The starting design is a nanobody of 118 residues, set against a DUF982 domain-containing protein from Hyphomicrobiales. Interfaces are judged from predicted structures, so every pose and outcome here is computed rather than measured.

Target sequence: MVQRLDIRSARYDRMGECVLMNGRQITLAVTRDALEALYDRAFEPEEAVLKAVEEVRRLTRLAEIVPADDGRVLITREWLLNHGRYLPAGAQGR

Starting nanobody: QVKLEESGGGLVQAGGSLRLSCAASGRTFGITVTGWFRQTPGKERELVAAIVGRDDETHYADSVKGRFTISRDNAKSTVYLQMNSLKPEDTAVYYCAARDGLRRKLYWGPGTQVTVSS

Predicted complex (target, then binder):
């Protein structure tokens, strides 16, 4: 399961305000505000990239339950709020 | 409380090699990931390579895969970037960055210039 998301690179996309992580089979996009919701703290762009890399295994497992669209998995704050069991309890109450 | 110092930059001809070092000092046991970023004038910093402290998992930008290798020497608190088959496009200021997960802080080195001439 996790092996199909073999993430080999990461960069910050300013247009989408997200970390793009290219795997061999899919691209994972995690918005900065999604990362902030998951970890309950603010991130500057470069810190967001490093945090996403540090947490790649968790993000990969989370991405397995998000439907892919044309080889891309997009994790947004809105998706996380709709699936609140993956958020810290404080963030869930917003 | 963490200081990062890069070394190893300089001028090299295309096809050559350089090894950058990032020596960390201070309270370094909280560092969970170290990465190398690079920046050219007028552009934003981009991640080149990163190494995750728990299991030495490595990550690379597509533009440097197969040419650059990141590694760590825990005894020296130093992270290395071996840069082989250098191209003029690799010319940039290279910055070491380390994230302390406990303090929620990102530390930066002052940067080292790498210039690849054709």
């Amino acid at each position: 399961m996790v092996q199909r998301l073999d993430i080999r690179s990461a960069r910050y996309d300013r247009m989408g305000e997200c970390v793009l992580m290219n795997g061999r089979q899919i691209t994972l996009a995690v918005t900065r505000d999604a990362l902030e919701a998951l970890y309950d703290r603010a991130f500057e762009p470069e810190e967001a990239v490093l945090k996403a890399v540090e947490e790649v295994r968790r993000l990969t497992r989370l991405a397995e339950i998000v439907p892919a669209d044309d080889g891309r998995v997009l994790i947004t704050r809105e998706w996380l709020l709709n699936h609140g069991r993956y958020l810290p309890a404080g963030a869930q109450g917003r | 409380q963490v200081k990062l110092e890069e070394s190893g930059g300089g001028l090299v001809q295309a096809g050559g090699s350089l090894r950058l070092s990032c020596a960390a000092s201070g309270r370094t046991f909280g560092i969970t990931v170290t990465g190398w970023f690079r920046q050219t004038p007028g552009k934003e910093r981009e991640l080149v390579a990163a190494i995750v402290g728990r299991d030495d998992e490595t990550h690379y930008a597509d533009s440097v895969k197969g040419r650059f290798t990141i590694s760590r020497d825990n005894a020296k608190s130093t992270v290395y970037l071996q840069m082989n088959s250098l191209k003029p496009e690799d010319t940039a200021v290279y910055y070491c960055a380390a994230r302390d997960g406990l303090r929620r802080k990102l530390y930066w080195g002052p940067g080292t210039q790498v210039t690849v001439s054709s």

Residues are numbered sequentially along each chain, not by an antibody scheme. The nanobody lies along a target helix, using its framework as well as its CDR loops. Binder Val33, Phe37, Leu47, Val52, His59, Leu106 and Trp108 cover a stretch that includes target Glu46, Val49, Leu50 and Val53. Salt bridges surround it, joining binder Glu44 to target Arg14, binder Asp55 and Glu57 to target Arg57, and binder Arg99 to target Glu47 and Glu54. Each round makes one mutation in the best design so far and is compared with that design.

Round 1 is G101P, at a CDR3 glycine that has no lasting contact with the target. Predicted binding worsens, and the variant cannot be placed with confidence. Contacts do not explain this, but proline restricts the backbone and may forbid a loop shape that glycine allows.

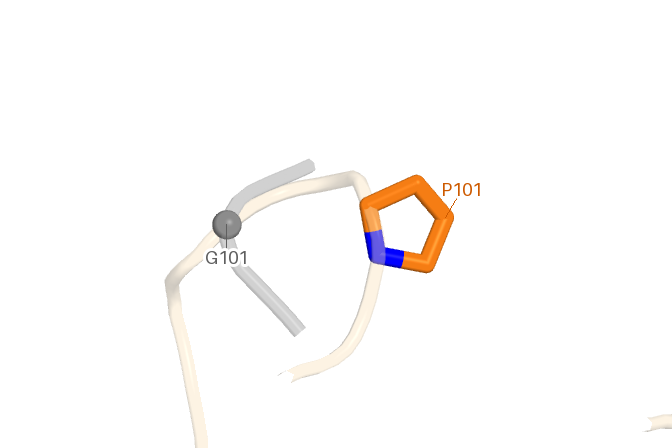
G101P overlaid on the earlier pose, with no target residue near enough to draw; close-ups show the old side chain in gray, the new in orange and target residues in blue. Only one of the repeated predictions is pictured each time, with dashes for its possible hydrogen bonds; the text follows the consensus of the predictions, so the two can differ.

Round 2, L106H, replaces the CDR3 leucine resting against target Glu46 and Glu47. Predicted target engagement is greatly reduced, and no reliable pose emerges. Histidine is more polar than leucine and probably makes a poor partner for the nonpolar stems of these glutamates.

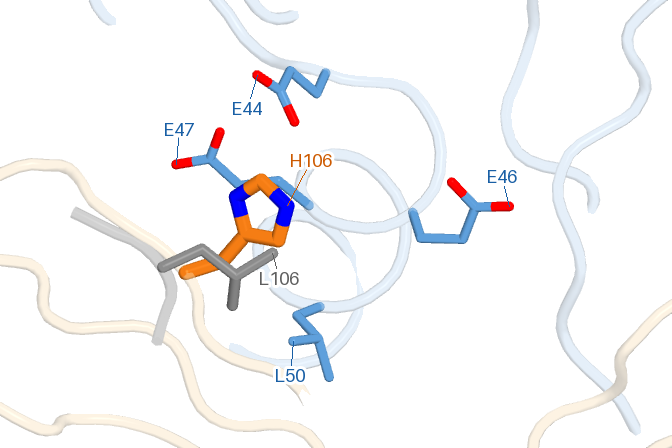
L106H with target Glu44, Glu46, Glu47 and Leu50.

Round 3 tries A50F in CDR2, where the alanine just grazes target Leu50 and Val53. The computed verdict is strongly unfavorable, with the binder's placement left uncertain. A hydrophobic neighborhood need not have spare room, and the ring probably does not fit.

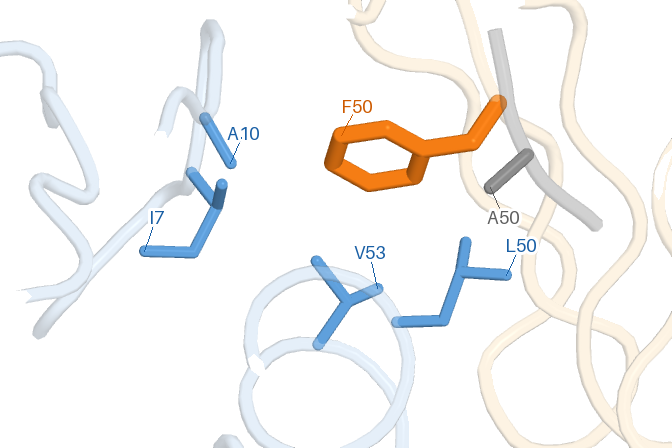
A50F with target Ile7, Ala10, Leu50 and Val53.

Round 4, A50M, gives the same lightly touching alanine a flexible, unbranched replacement. Predicted binding worsens sharply, again without a dependable pose. Since both a rigid and a pliable side chain fare badly, size is the likely problem.

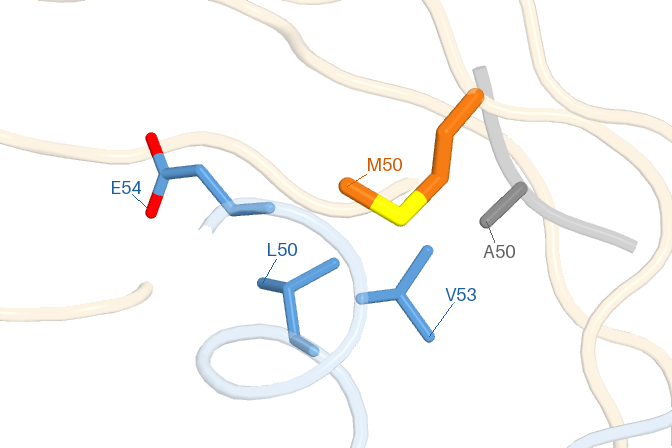
A50M with target Leu50, Val53 and Glu54.

Round 5 is T32Q, at the CDR1 threonine that hydrogen-bonds to target Glu54. Modelled engagement is reduced, and the pose becomes uncertain. Glutamine can also donate a hydrogen bond, but its longer reach may put the donor in the wrong place.

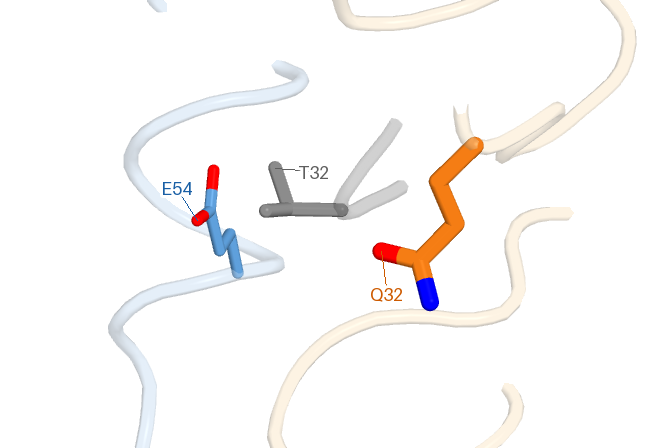
T32Q overlaid on the earlier pose, with target Glu54.

In round 6, G35W changes a CDR1 glycine that only brushes target Leu50. The predicted effect on binding is very unfavorable, and no convincing complex forms. The absence of a side chain may be what lets the target helix come so close.

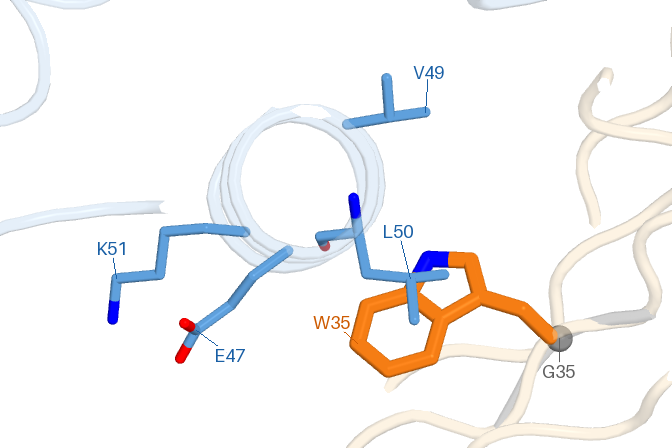
G35W overlaid on the earlier pose, with target Glu47, Val49, Leu50 and Lys51.

Round 7, T32Y, returns to the threonine bonded to target Glu54. Predicted binding falls steeply, with no trustworthy placement. Tyrosine keeps a hydroxyl but carries it much farther out, so this result and the glutamine one both suggest that a short donor is needed.

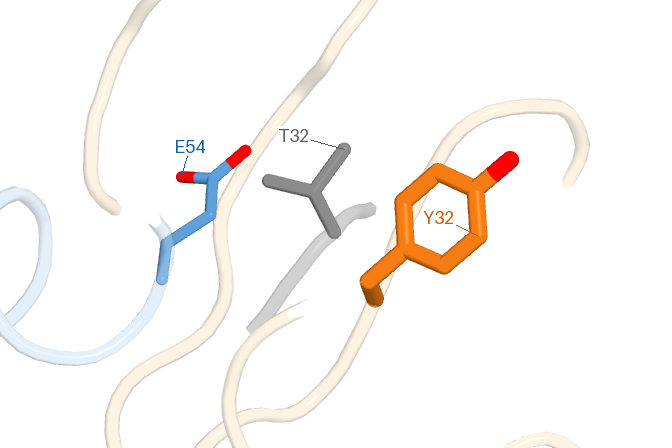
T32Y overlaid on the earlier pose, with target Glu54.

Round 8 makes R54K in CDR2, where the arginine has no steady partner on the target. Computed engagement is comparable to that of the starting design, which remains the best design so far. Lysine finds no partner either, as one might expect from a charge-preserving swap outside the contact surface.

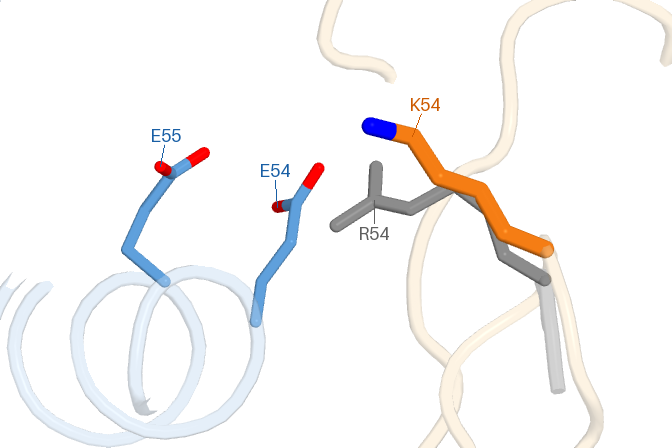
R54K with target Glu54 and Glu55.

Round 9, L106F, revisits the leucine lying against target Glu46 and Glu47. The predicted verdict is favorable, and the mutation is carried forward. Phenylalanine keeps both contacts and also reaches target Leu50, while binder Arg99 now leans on target Glu47 and Leu50. The flat, nonpolar ring probably covers this patch more fully than leucine, without the polarity of histidine.

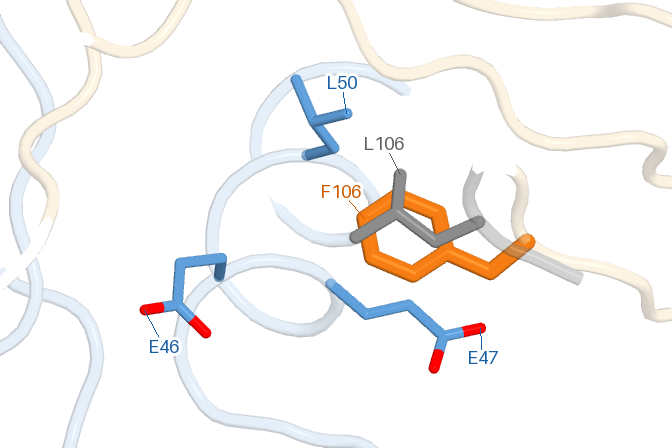
L106F with target Glu46, Glu47 and Leu50.

Round 10 is F106W, enlarging the ring that touches target Glu46, Glu47 and Leu50. Predicted binding worsens greatly, and the model no longer settles on a pose. Aromatic character is evidently not enough: the indole may be too wide, and like histidine it brings a polar NH.

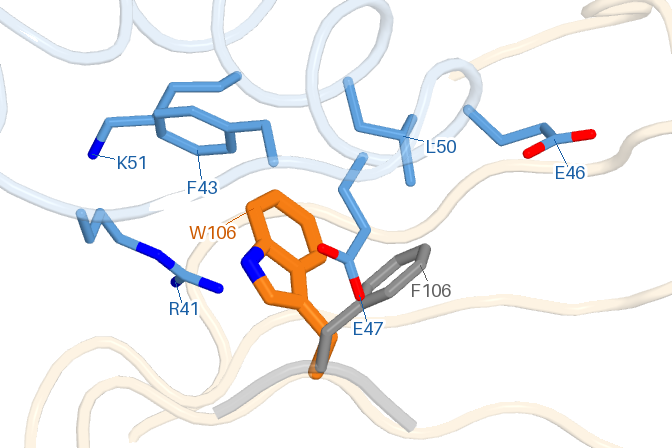
F106W with target Arg41, Phe43, Glu46, Glu47, Leu50 and Lys51.

Round 11, H59N, alters a CDR2 histidine that in the current design sits against target Ile7 and Val53. Modelled engagement improves, so Asn59 joins Phe106 in the best design so far. The asparagine gives up Ile7 but keeps Val53, meets target Ser9 and hydrogen-bonds to the backbone of target Ala10. Binder Asp62 also gains a hydrogen bond to Ser9. A small amide suits exposed backbone, and probably helps the binder settle against this strand.

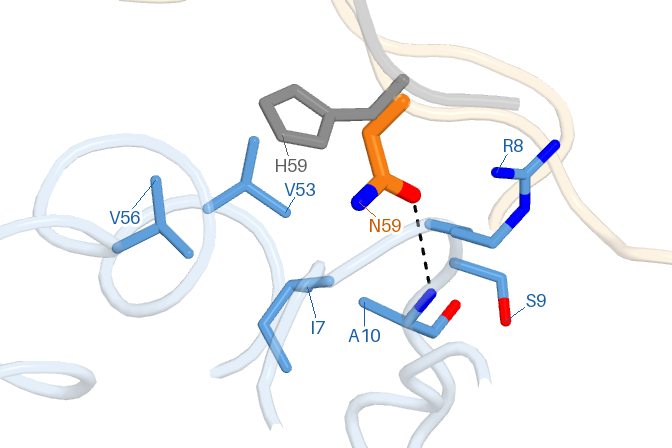
H59N with target Ile7, Arg8, Ser9, Ala10, Val53 and Val56.

Round 12 tries R99F in CDR3. The arginine forms salt bridges with target Glu47 and Glu54 and lies against Leu50 and Lys51, but its charge is also close to the positive Arg41 and Lys51 of the target. The computed verdict is favorable, and Phe99 is kept.

The new ring only skims target Lys51 and Glu54, so the gain probably arises around it. Binder Phe106 now reaches target Arg41 and Phe43, while binder Arg104 stops resting on Arg41 and hydrogen-bonds to the backbone of target Tyr39. Relief of repulsion and a better-seated CDR3 seem to outweigh the lost salt bridges.

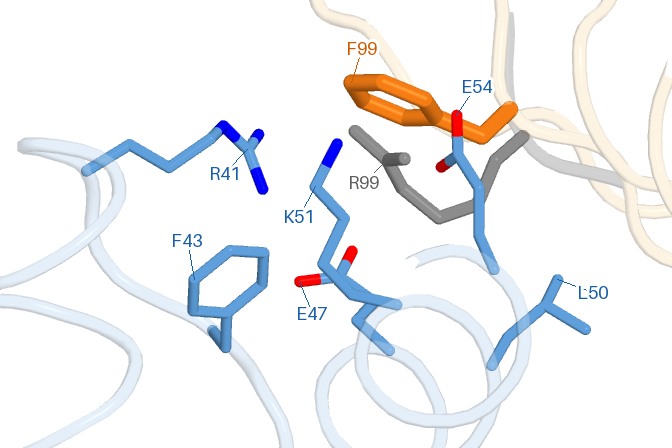
R99F with target Arg41, Phe43, Glu47, Leu50, Lys51 and Glu54.

Round 13 is F106I, at the ring now contacting target Arg41, Phe43, Glu47 and Leu50. Predicted binding worsens sharply. Isoleucine touches target Glu46, Glu47 and Leu50 but loses Arg41 and Phe43. Binder Phe99 and Arg104 take up contact with Arg41, and binder Asp62 bonds to target Asn22, yet these gains do not compensate. The branched side chain apparently cannot span the site as the phenyl ring does.

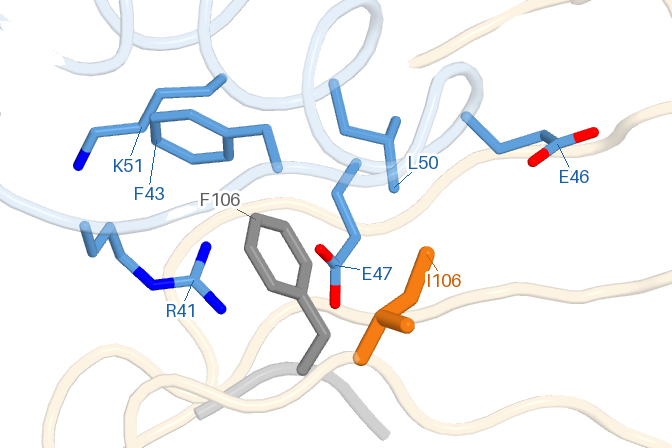
F106I with target Arg41, Phe43, Glu46, Glu47, Leu50 and Lys51.

Round 14, F99K, replaces the phenylalanine that lightly touches target Lys51 and Glu54. Computed engagement is much reduced. Lysine restores a salt bridge to Glu54 but presses its positive charge up against Lys51. Both arginine and lysine trail phenylalanine here, which suggests that a cation costs more than its salt bridges return.

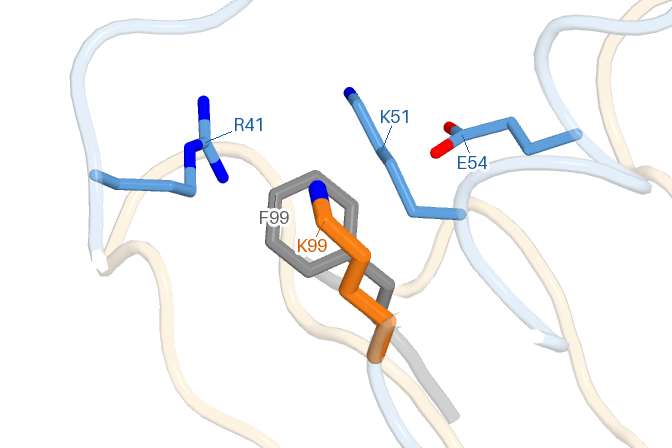
F99K with target Arg41, Lys51 and Glu54.

Round 15 makes G35H, again at the glycine in glancing contact with target Leu50. The predicted verdict is strongly unfavorable, and the binding position is unresolved. Histidine is smaller than tryptophan, but even this ring probably crowds the helix.

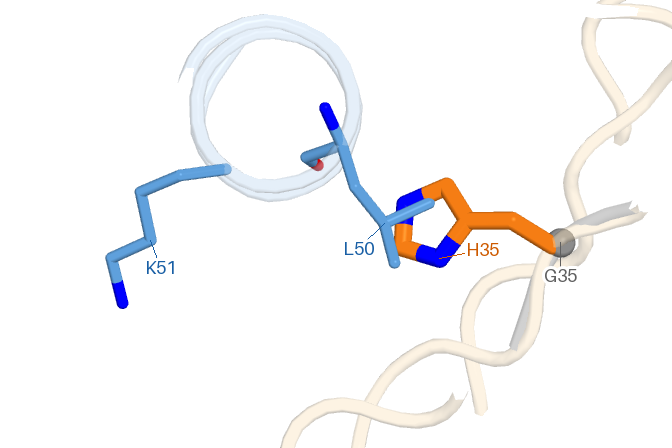
G35H overlaid on the earlier pose, with target Leu50 and Lys51.

Round 16 is R104Q in CDR3. The arginine hydrogen-bonds to the backbone of target Tyr39 and Asp40, and its own backbone bonds to target Arg41, whose like charge is nearby. Predicted binding holds, and the mutation is not adopted. Glutamine retains only the backbone bond to Arg41, so the lost bonds and the relieved repulsion may roughly cancel.

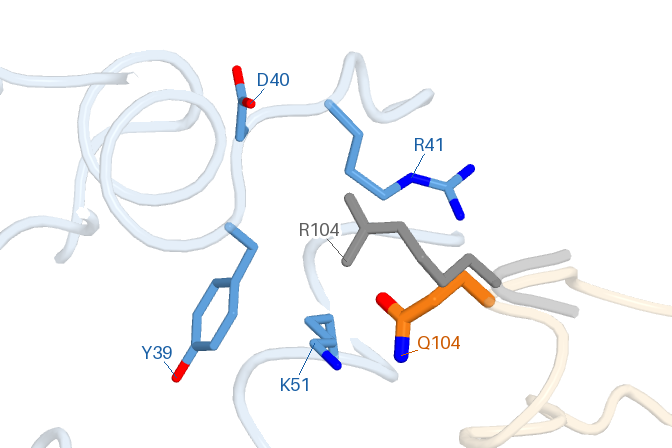
R104Q with target Tyr39, Asp40, Arg41 and Lys51.

Round 17, D55W, changes a CDR2 aspartate that forms a salt bridge with target Arg57. Modelled engagement is about the same, and Asp55 stays. Tryptophan lies against Arg57 instead. Aromatic rings pair well with arginine, so one kind of contact may simply stand in for the other.

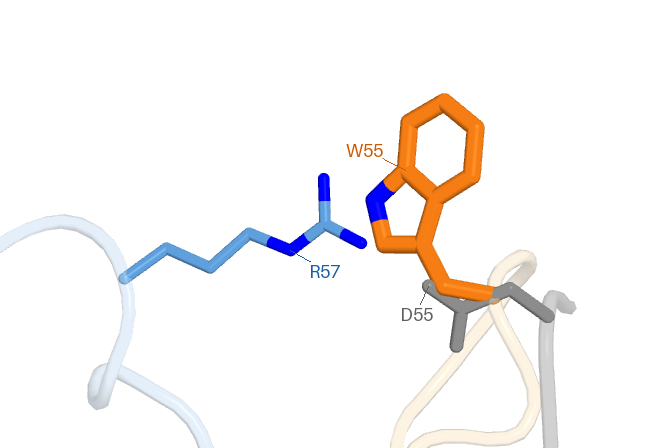
D55W with target Arg57.

Round 18 tries V33K, at the CDR1 valine nestled against target Leu50 and Glu54. The computed verdict is very unfavorable, with no credible pose. Although Glu54 offers an opposite charge, lysine probably disrupts the compact nonpolar fit against Leu50, and it may also be repelled by target Lys51.

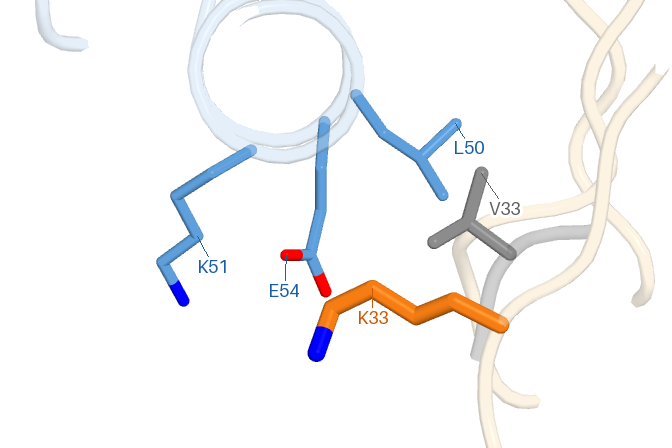
V33K with target Leu50, Lys51 and Glu54.

Round 19 is T34L, at a CDR1 threonine that makes only marginal contact with target Leu50. Predicted binding is essentially unchanged, and Thr34 is retained. Leucine's contact is just as faint, suggesting that this side chain points mostly away from the target.

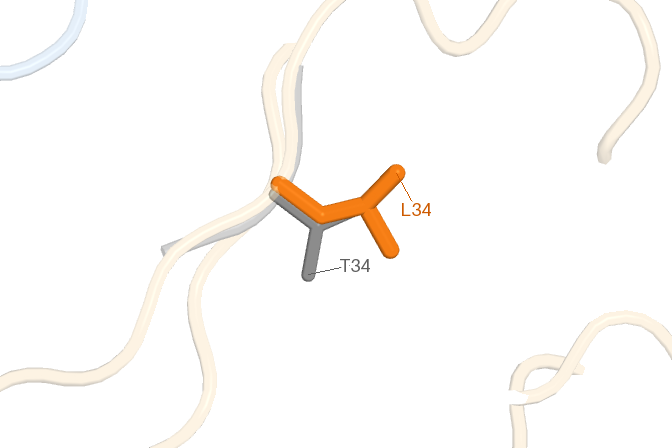
T34L, with no target residue near enough to draw.

The best design overall carries H59N/R99F/L106F. Its interface is modelled with confidence, and it is predicted to bind far better than the starting design.

Final nanobody: QVKLEESGGGLVQAGGSLRLSCAASGRTFGITVTGWFRQTPGKERELVAAIVGRDDETNYADSVKGRFTISRDNAKSTVYLQMNSLKPEDTAVYYCAAFDGLRRKFYWGPGTQVTVSS

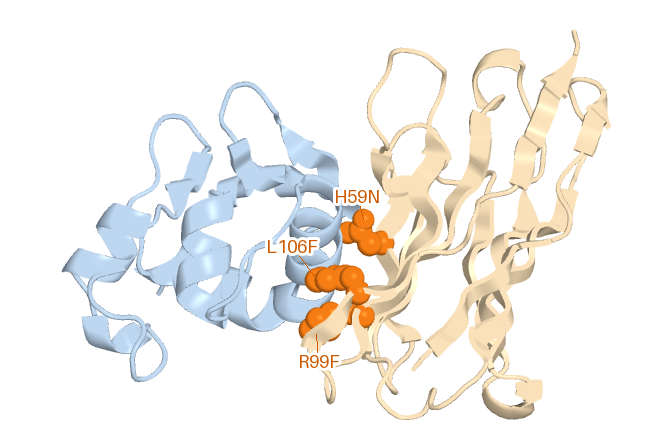
The final complex, with the target in pale blue, the binder in pale orange and the side chains from H59N/R99F/L106F as orange spheres.

The predictions favor a binder that fits closely over the helix around target Leu50 and Val53. Binder position 106 does best with phenylalanine, which spans target Arg41, Phe43, Glu47 and Leu50; leucine, isoleucine, histidine and tryptophan all fall short. Position 99 prefers an uncharged ring to a cation beside target Lys51. Position 59 favors a small amide that can bond to the backbone of target Ala10.

The models also favor keeping the binder's short Thr32 as donor to target Glu54, its nonpolar Val33 against target Leu50, and its small Gly35 and Ala50 facing the helix. Binder Phe37, Leu47 and Trp108 contact the helix too, though their importance is untested. Binder positions 34, 54, 55 and 104 each tolerate the one substitution tried. The changes to avoid are bulk at binder positions 32, 35 and 50, positive charge at 33 and 99, and proline at 101.